Reshaping a nanobody against a HipA N-terminal domain

A leucine in one of the target's helices had a double role at the binding site, offering its backbone to one nanobody loop and a nonpolar surface to another. The target was a HipA N-terminal domain-containing protein from Gammaproteobacteria, and the binder was a 124-residue nanobody (VHH). All structures and binding changes described here came from computer prediction, not laboratory measurement.

Target sequence: MERLTVALNGIIVGTLEKTAGGEMSFYYQRDWLERAGSRAISLSMPLREESYRGEIVYNFFDNLLPDSEQIRSRIQARFHAPTKQPFDLLARIGMDCVGAI

Starting nanobody: EVQLLESGGGEVQPGGSLRLSCAASGFAIEVAIMSWYRQAPGKQREWVSYIRLNGKTDYAESVKGRFTISRDNAKNTLYLQMSSLRAEDTAVYYCAKGRSIILPGRGDDSVAVWGQGTLVTVKP

Residues were numbered sequentially along each chain, not by an antibody scheme. That leucine, Leu64, belonged to a largely hydrophobic site that also included the charged Arg74 and Arg78 and the polar Asn9. The nanobody met it with its binding loops, CDR1, CDR2 and CDR3. Each variant was made from, and compared with, the best design up to that point, called the parent.

1. The first variant combined V31D in CDR1 with D108S in CDR3. Binder Val31 had rested against target Ile75, Phe79 and Ile93, while Asp108 had no consistent partner. The predicted outcome for binding was a steep decline. The variant could not be placed reliably on the target, plausibly because a carboxylate is costly to bury among nonpolar side chains.

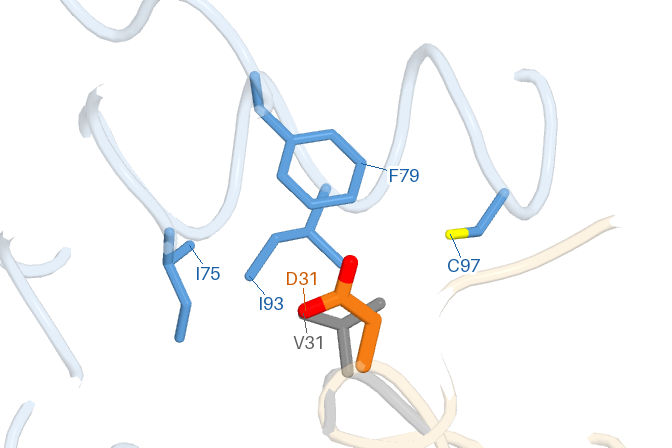
V31D overlaid on the parent's pose near target Ile75, Phe79 and Ile93, with the old side chain gray, the new one orange and target residues blue. Dashes in these pictures mark polar contacts in a single prediction; only those that persist from model to model count as bonds in the text.

2. L53V and N54W altered CDR2, where Leu53 had grazed target Leu64, Leu65 and Pro66, and Asn54 had hydrogen-bonded to the backbone of target Asn63 and Leu64. With the parent as the baseline, the pair lowered predicted affinity. No dependable arrangement emerged. A bulky tryptophan may have been unable to sit as close to the target backbone as asparagine had.

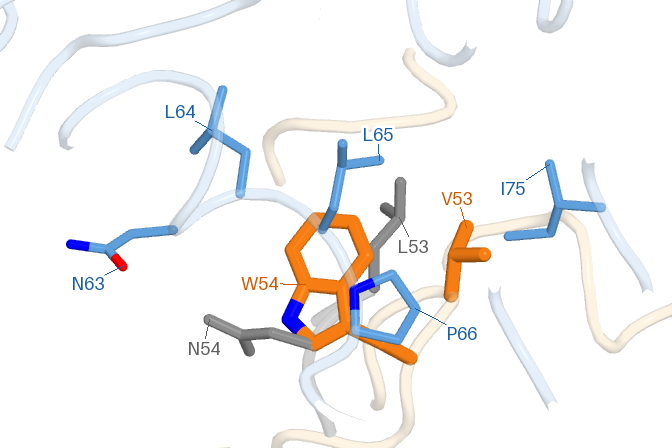
N54W and L53V beside target Asn63, Leu64, Leu65 and Pro66.

3. V31F and I101F put aromatic rings in CDR1 and CDR3. Binder Val31 had touched target Ile75, Phe79 and Ile93, and binder Ile101 had also leaned on Ile93. The variant was expected to bind more loosely than the parent. Its position was uncertain, but since both replacements were hydrophobic, size or shape seemed the likelier problem.

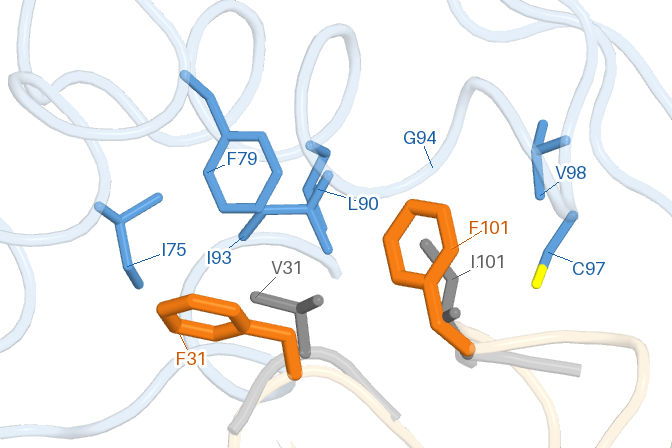
V31F and I101F with target Ile75, Phe79, Leu90 and Ile93.

4. A28T and V31E both fell in CDR1, where Ala28 had lain against target Arg78 and Val31 against the patch of Ile75, Phe79 and Ile93. The computed result was a decline in binding. New contacts could not be assigned with confidence. Glutamate, like aspartate, would have brought charge to an oily surface, though the threonine may also have contributed.

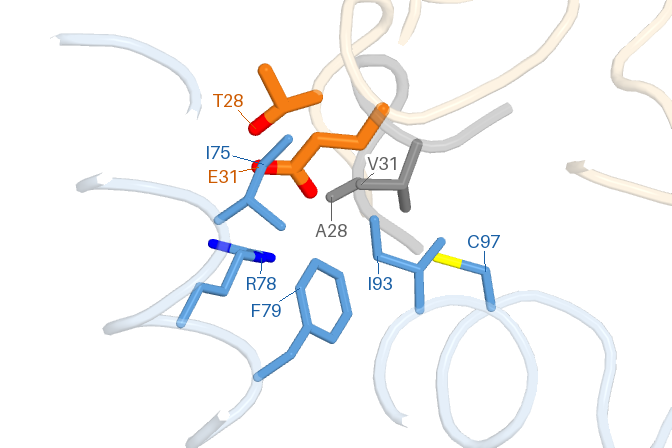
V31E and A28T near target Ile75, Arg78, Phe79 and Ile93.

5. V31E was next paired with I102L in CDR3. Binder Val31 had occupied its hydrophobic patch, and Ile102 had contacted target Phe60 and Leu64. Together the replacements reduced modelled affinity and left the binding geometry unresolved. The recurring glutamate was a natural suspect, but its effect could not be separated from the leucine's.

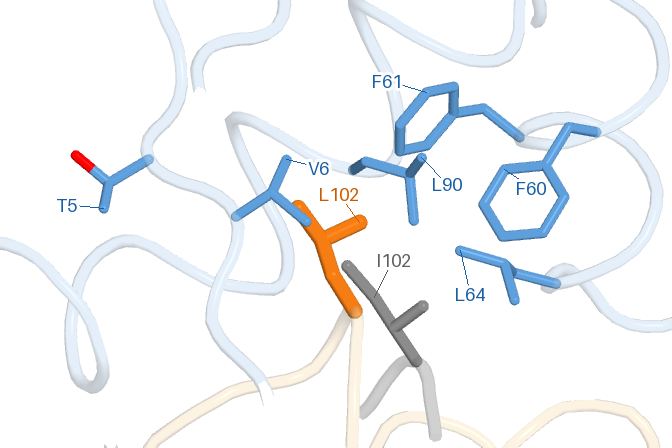
I102L among target Val6, Phe60, Phe61 and Leu64.

6. L53I and N54D changed the binder leucine that had skimmed target Leu64 through Pro66 and the asparagine bonded to the backbone of Asn63 and Leu64. The prediction was a looser binder, with no well-defined complex. Aspartate resembles asparagine in shape but lacks its side-chain hydrogen-bond donor, which may have mattered beside backbone carbonyls.

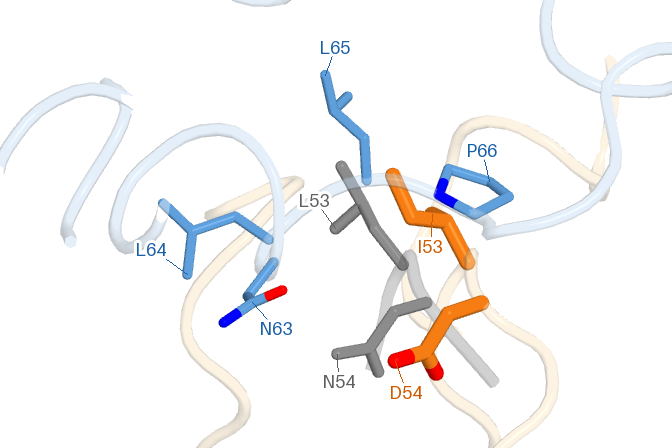
N54D and L53I alongside target Asn63, Leu64, Leu65 and Pro66.

7. A28D in CDR1 came with D109E in CDR3. Binder Ala28 had touched target Arg78, and Asp109 had only just reached target Asn9. The predicted outcome was an improvement, and this variant became the parent. Asp28 formed a salt bridge with Arg78, while Glu109 settled against Asn9. Complementary charge and a longer reach were both plausible contributors.

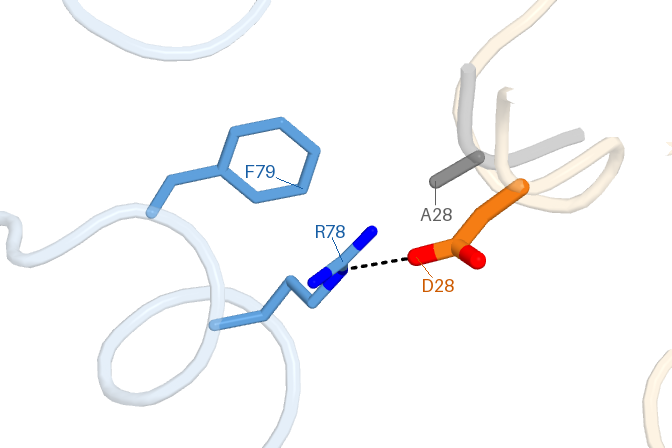
A28D next to target Arg78 and Phe79.

8. D28W and S110N replaced the binder aspartate paired with target Arg78 and a CDR3 serine that had brushed target Asn9. Computed affinity fell below the parent's. Trp28 lay against Arg78 and Phe79, and Asn110 hydrogen-bonded to Asn9. However, the salt bridge was gone, as was the packing of binder Ile102 and Leu103 on target Phe61 and Ile41, respectively. These losses apparently outweighed the new contacts.

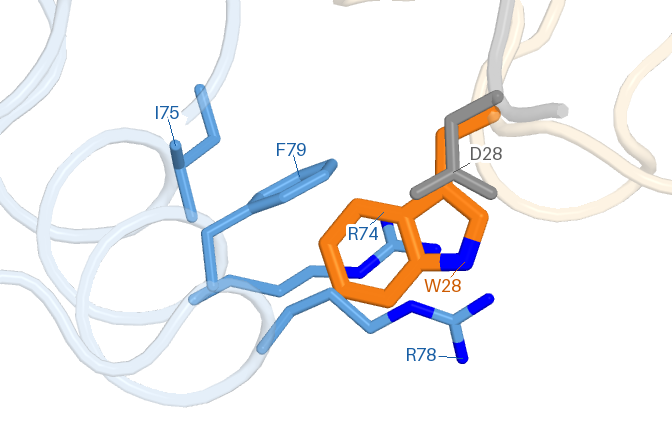
D28W with target Arg74, Ile75, Arg78 and Phe79.

9. D28A was combined with I102L. In the parent, binder Asp28 had paired with target Arg78, and Ile102 had nestled against target Val6, Phe61 and Leu64. The variant was predicted to bind less tightly. Ala28 scarcely reached Arg78, and Leu102 touched Phe60 and Leu64. The missing charge pair, the shifted packing or both could have been responsible.

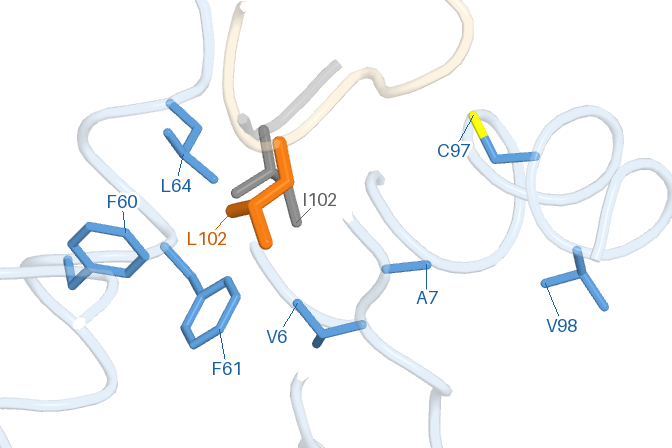
I102L near target Val6, Phe60, Phe61 and Leu64.

10. L103Y and E109H changed CDR3, where Leu103 had contacted target Leu8 and Ile41, and Glu109 had met target Asn9. Modelled binding declined sharply, and no trustworthy placement was found. Tyrosine may have been too large or polar for the leucine's spot, and histidine may have substituted poorly for a flexible acid.

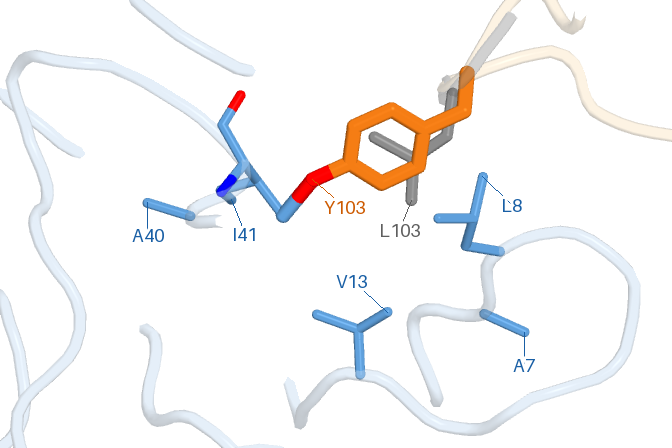
L103Y beside target Leu8, Val13 and Ile41.

11. E30W and V31W placed adjacent tryptophans in CDR1. Binder Glu30 had made a salt bridge with target Arg74, and Val31 had sat against Ile75, Phe79 and Ile93. The pair greatly lowered predicted affinity, leaving the complex ill defined. Tryptophan could not supply the negative charge, and the large rings probably crowded the helical surface.

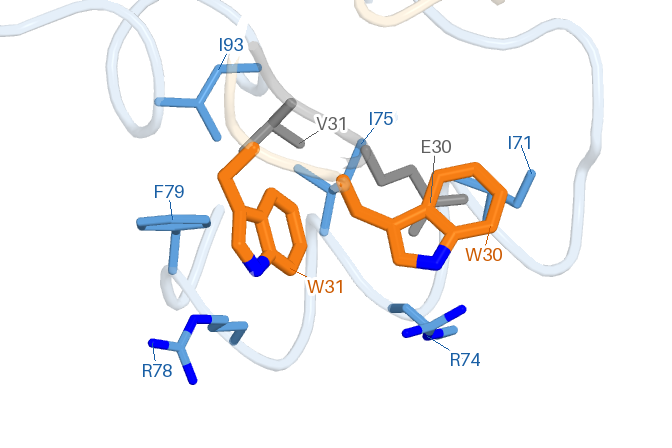
V31W and E30W with target Arg74, Ile75, Phe79 and Ile93.

12. R52V in CDR2 accompanied I102V in CDR3. Binder Arg52 had made only glancing contact with target Leu64, whereas Ile102 had pressed against Val6, Phe61 and Leu64. The variant was predicted to be a much tighter binder and became the parent. Val52 had no lasting target contact, Val102 met target Phe61, Leu64 and Ile101, and binder Ser100 gained a hydrogen bond to the backbone of target Ile101. The smaller side chain at 102 may have let CDR3 seat better, although removing a long, charged arginine near Leu64 could also have helped.

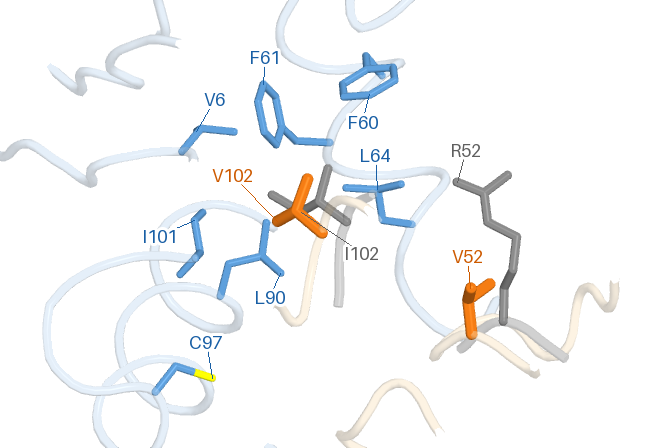
I102V and R52V with target Val6, Phe61, Leu64 and Ile101.

13. E30D shortened the binder acid paired with target Arg74, and L53G removed a side chain that had lightly touched target Leu64, Leu65, Pro66 and Ile93. The computed outcome was a large decline in binding, without a reliable structure. Aspartate may have fallen short of the arginine, and glycine may have made CDR2 too flexible.

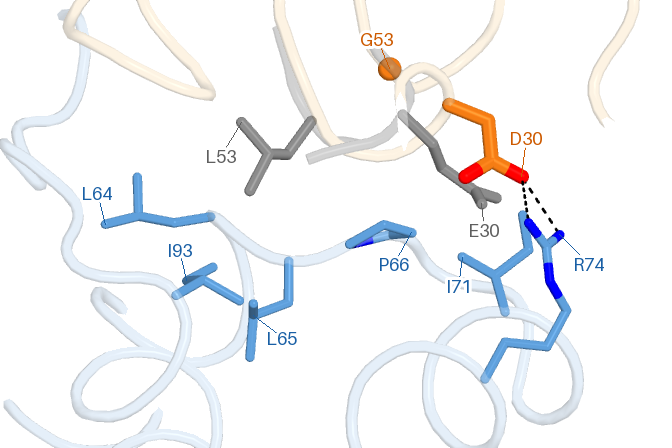
E30D and L53G near target Leu64, Leu65, Pro66 and Arg74.

14. D28A and E109D restored two starting residues. Binder Asp28 had lain against target Arg78 in a salt bridge, and Glu109 had both touched and hydrogen-bonded to target Asn9. Predicted affinity dropped far below the parent's, and the binder's placement became uncertain. This suggested that at least one of Asp28 and Glu109 remained important alongside the newer valines.

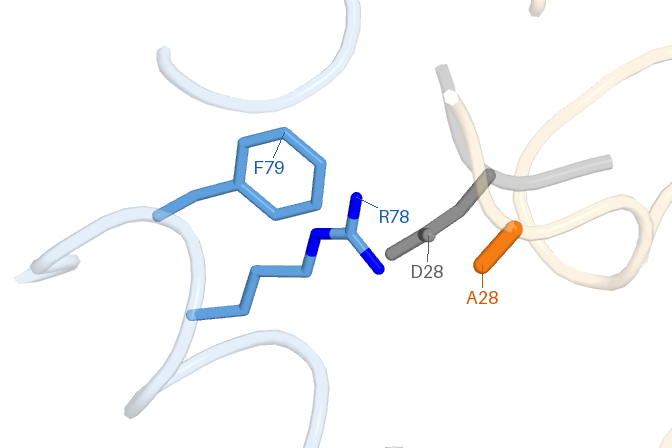
D28A beside target Arg78 and Phe79.

15. V102Y and E109L replaced the binder valine lodged against target Phe61, Leu64 and Ile101 and the glutamate bonded to target Asn9. The variant was expected to bind far more loosely. No convincing complex was obtained. Tyrosine probably exceeded the space that suited valine, and a leucine side chain could not keep the hydrogen bond.

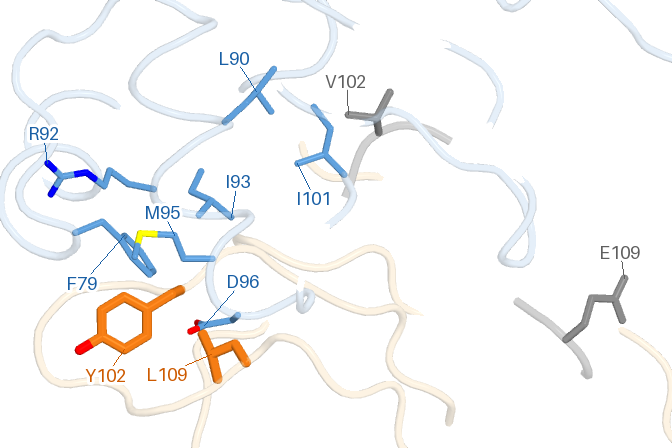
V102Y and E109L overlaid on the parent's pose, with target Phe79, Leu90, Ile93 and Ile101.

16. S100R and E109D altered polar contacts in CDR3, where Ser100 had hydrogen-bonded to the backbone of target Ile101 and Glu109 to target Asn9. The result was a severe decline in modelled binding. The new contacts were unclear, but arginine may not have fitted where serine approached the backbone, and aspartate offered less reach toward Asn9.

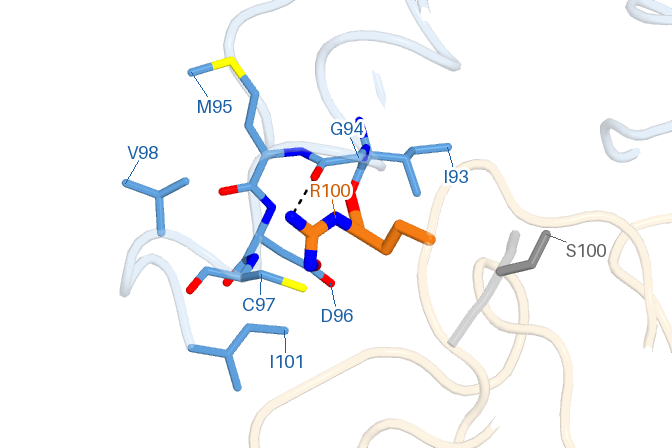
S100R near target Ile93, Asp96, Cys97 and Ile101.

17. V31D was paired with L103M. Binder Val31 had covered target Ile75, Phe79 and Ile93, and Leu103 had rested on target Val6, Leu8 and Ile41. The replacements cut predicted affinity substantially, and no secure binding arrangement remained. Charge at position 31 again offered a likely explanation, so methionine's own effect stayed unknown.

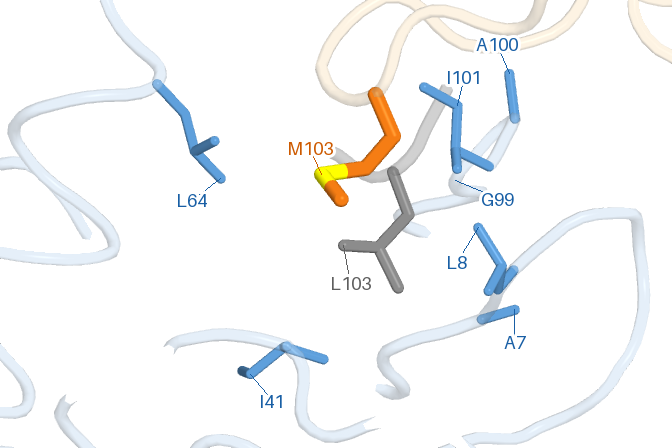
L103M among target Leu8, Ile41 and Leu64.

18. D28T and P104L replaced the binder's salt-bridge partner for target Arg78 and a CDR3 proline in faint contact with target Leu8. The prediction was a much looser binder whose position could not be settled. Threonine lacked the complementary charge, and losing proline may have relaxed a useful loop shape.

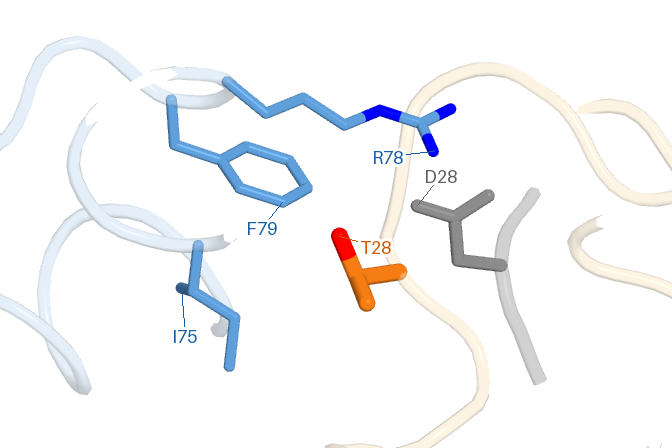
D28T with target Ile75, Arg78 and Phe79.

19. L53I in CDR2 came with R99L in CDR3. Binder Leu53 had grazed target Leu64, Leu65, Pro66 and Ile93, and Arg99 had brushed target Cys97. Computed affinity fell far below the parent's. Ile53 still skimmed Leu64 through Pro66, and Leu99 just reached target Ala100, small differences that explained little. Elsewhere, binder Ser100 lost its hydrogen bond, binder Ile101 lost contact with target Leu90, and binder Val102 with target Phe61, suggesting an indirect disturbance of CDR3.

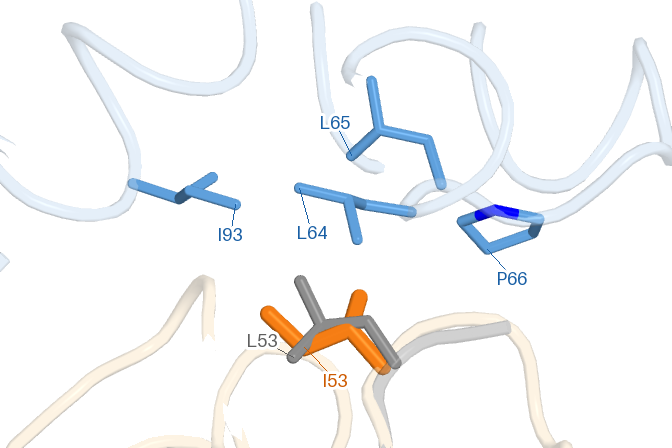
L53I beside target Leu64, Leu65, Pro66 and Ile93.

The best design overall was variant 12, which carried A28D, R52V, I102V and D109E. It was predicted to bind far better than the starting nanobody, and its interface was modelled with confidence.

Final nanobody: EVQLLESGGGEVQPGGSLRLSCAASGFDIEVAIMSWYRQAPGKQREWVSYIVLNGKTDYAESVKGRFTISRDNAKNTLYLQMSSLRAEDTAVYYCAKGRSIVLPGRGDESVAVWGQGTLVTVKP

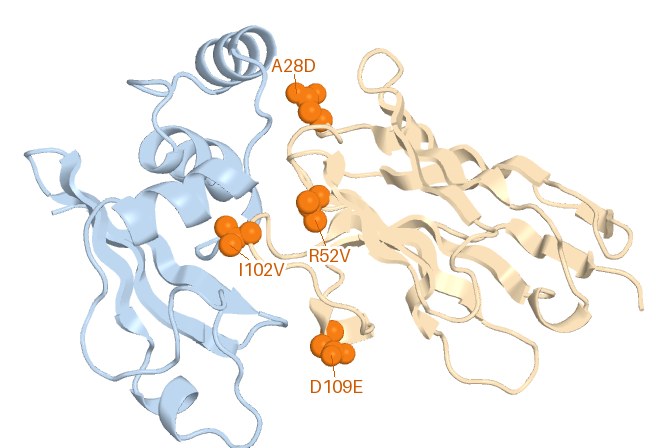
The whole final complex, with the target pale blue, the binder pale orange and the side chains that differ from the start as orange spheres.

The predictions favored compact aliphatic side chains on this target's hydrophobic surface. Binder Val31 covered target Ile75, Phe79 and Ile93. In CDR3, binder Ile101 met target Leu90, Ile93 and Ile101, Val102 met target Phe61, Leu64 and Ile101, and Leu103 met target Val6, Leu8 and Ile41. Around that core, they favored acids on the binder: Asp28 for target Arg78, Glu30 for Arg74 and Glu109 for Asn9. The binder's small polar Asn54 and Ser100 supplied hydrogen bonds to the target backbone.

The predictions disfavored variants with acids or aromatic rings at binder position 31, large side chains at 54, 100, 102 or 103, a missing charge at 28, or shorter acids at 30 and 109. Even lightly engaged binder residues such as Leu53 and Arg99 were not safe to treat as interchangeable. Because replacements always came in pairs, these preferences remained inferences, but together they pointed to a snug nonpolar core bordered by polar groups of suitable charge and reach.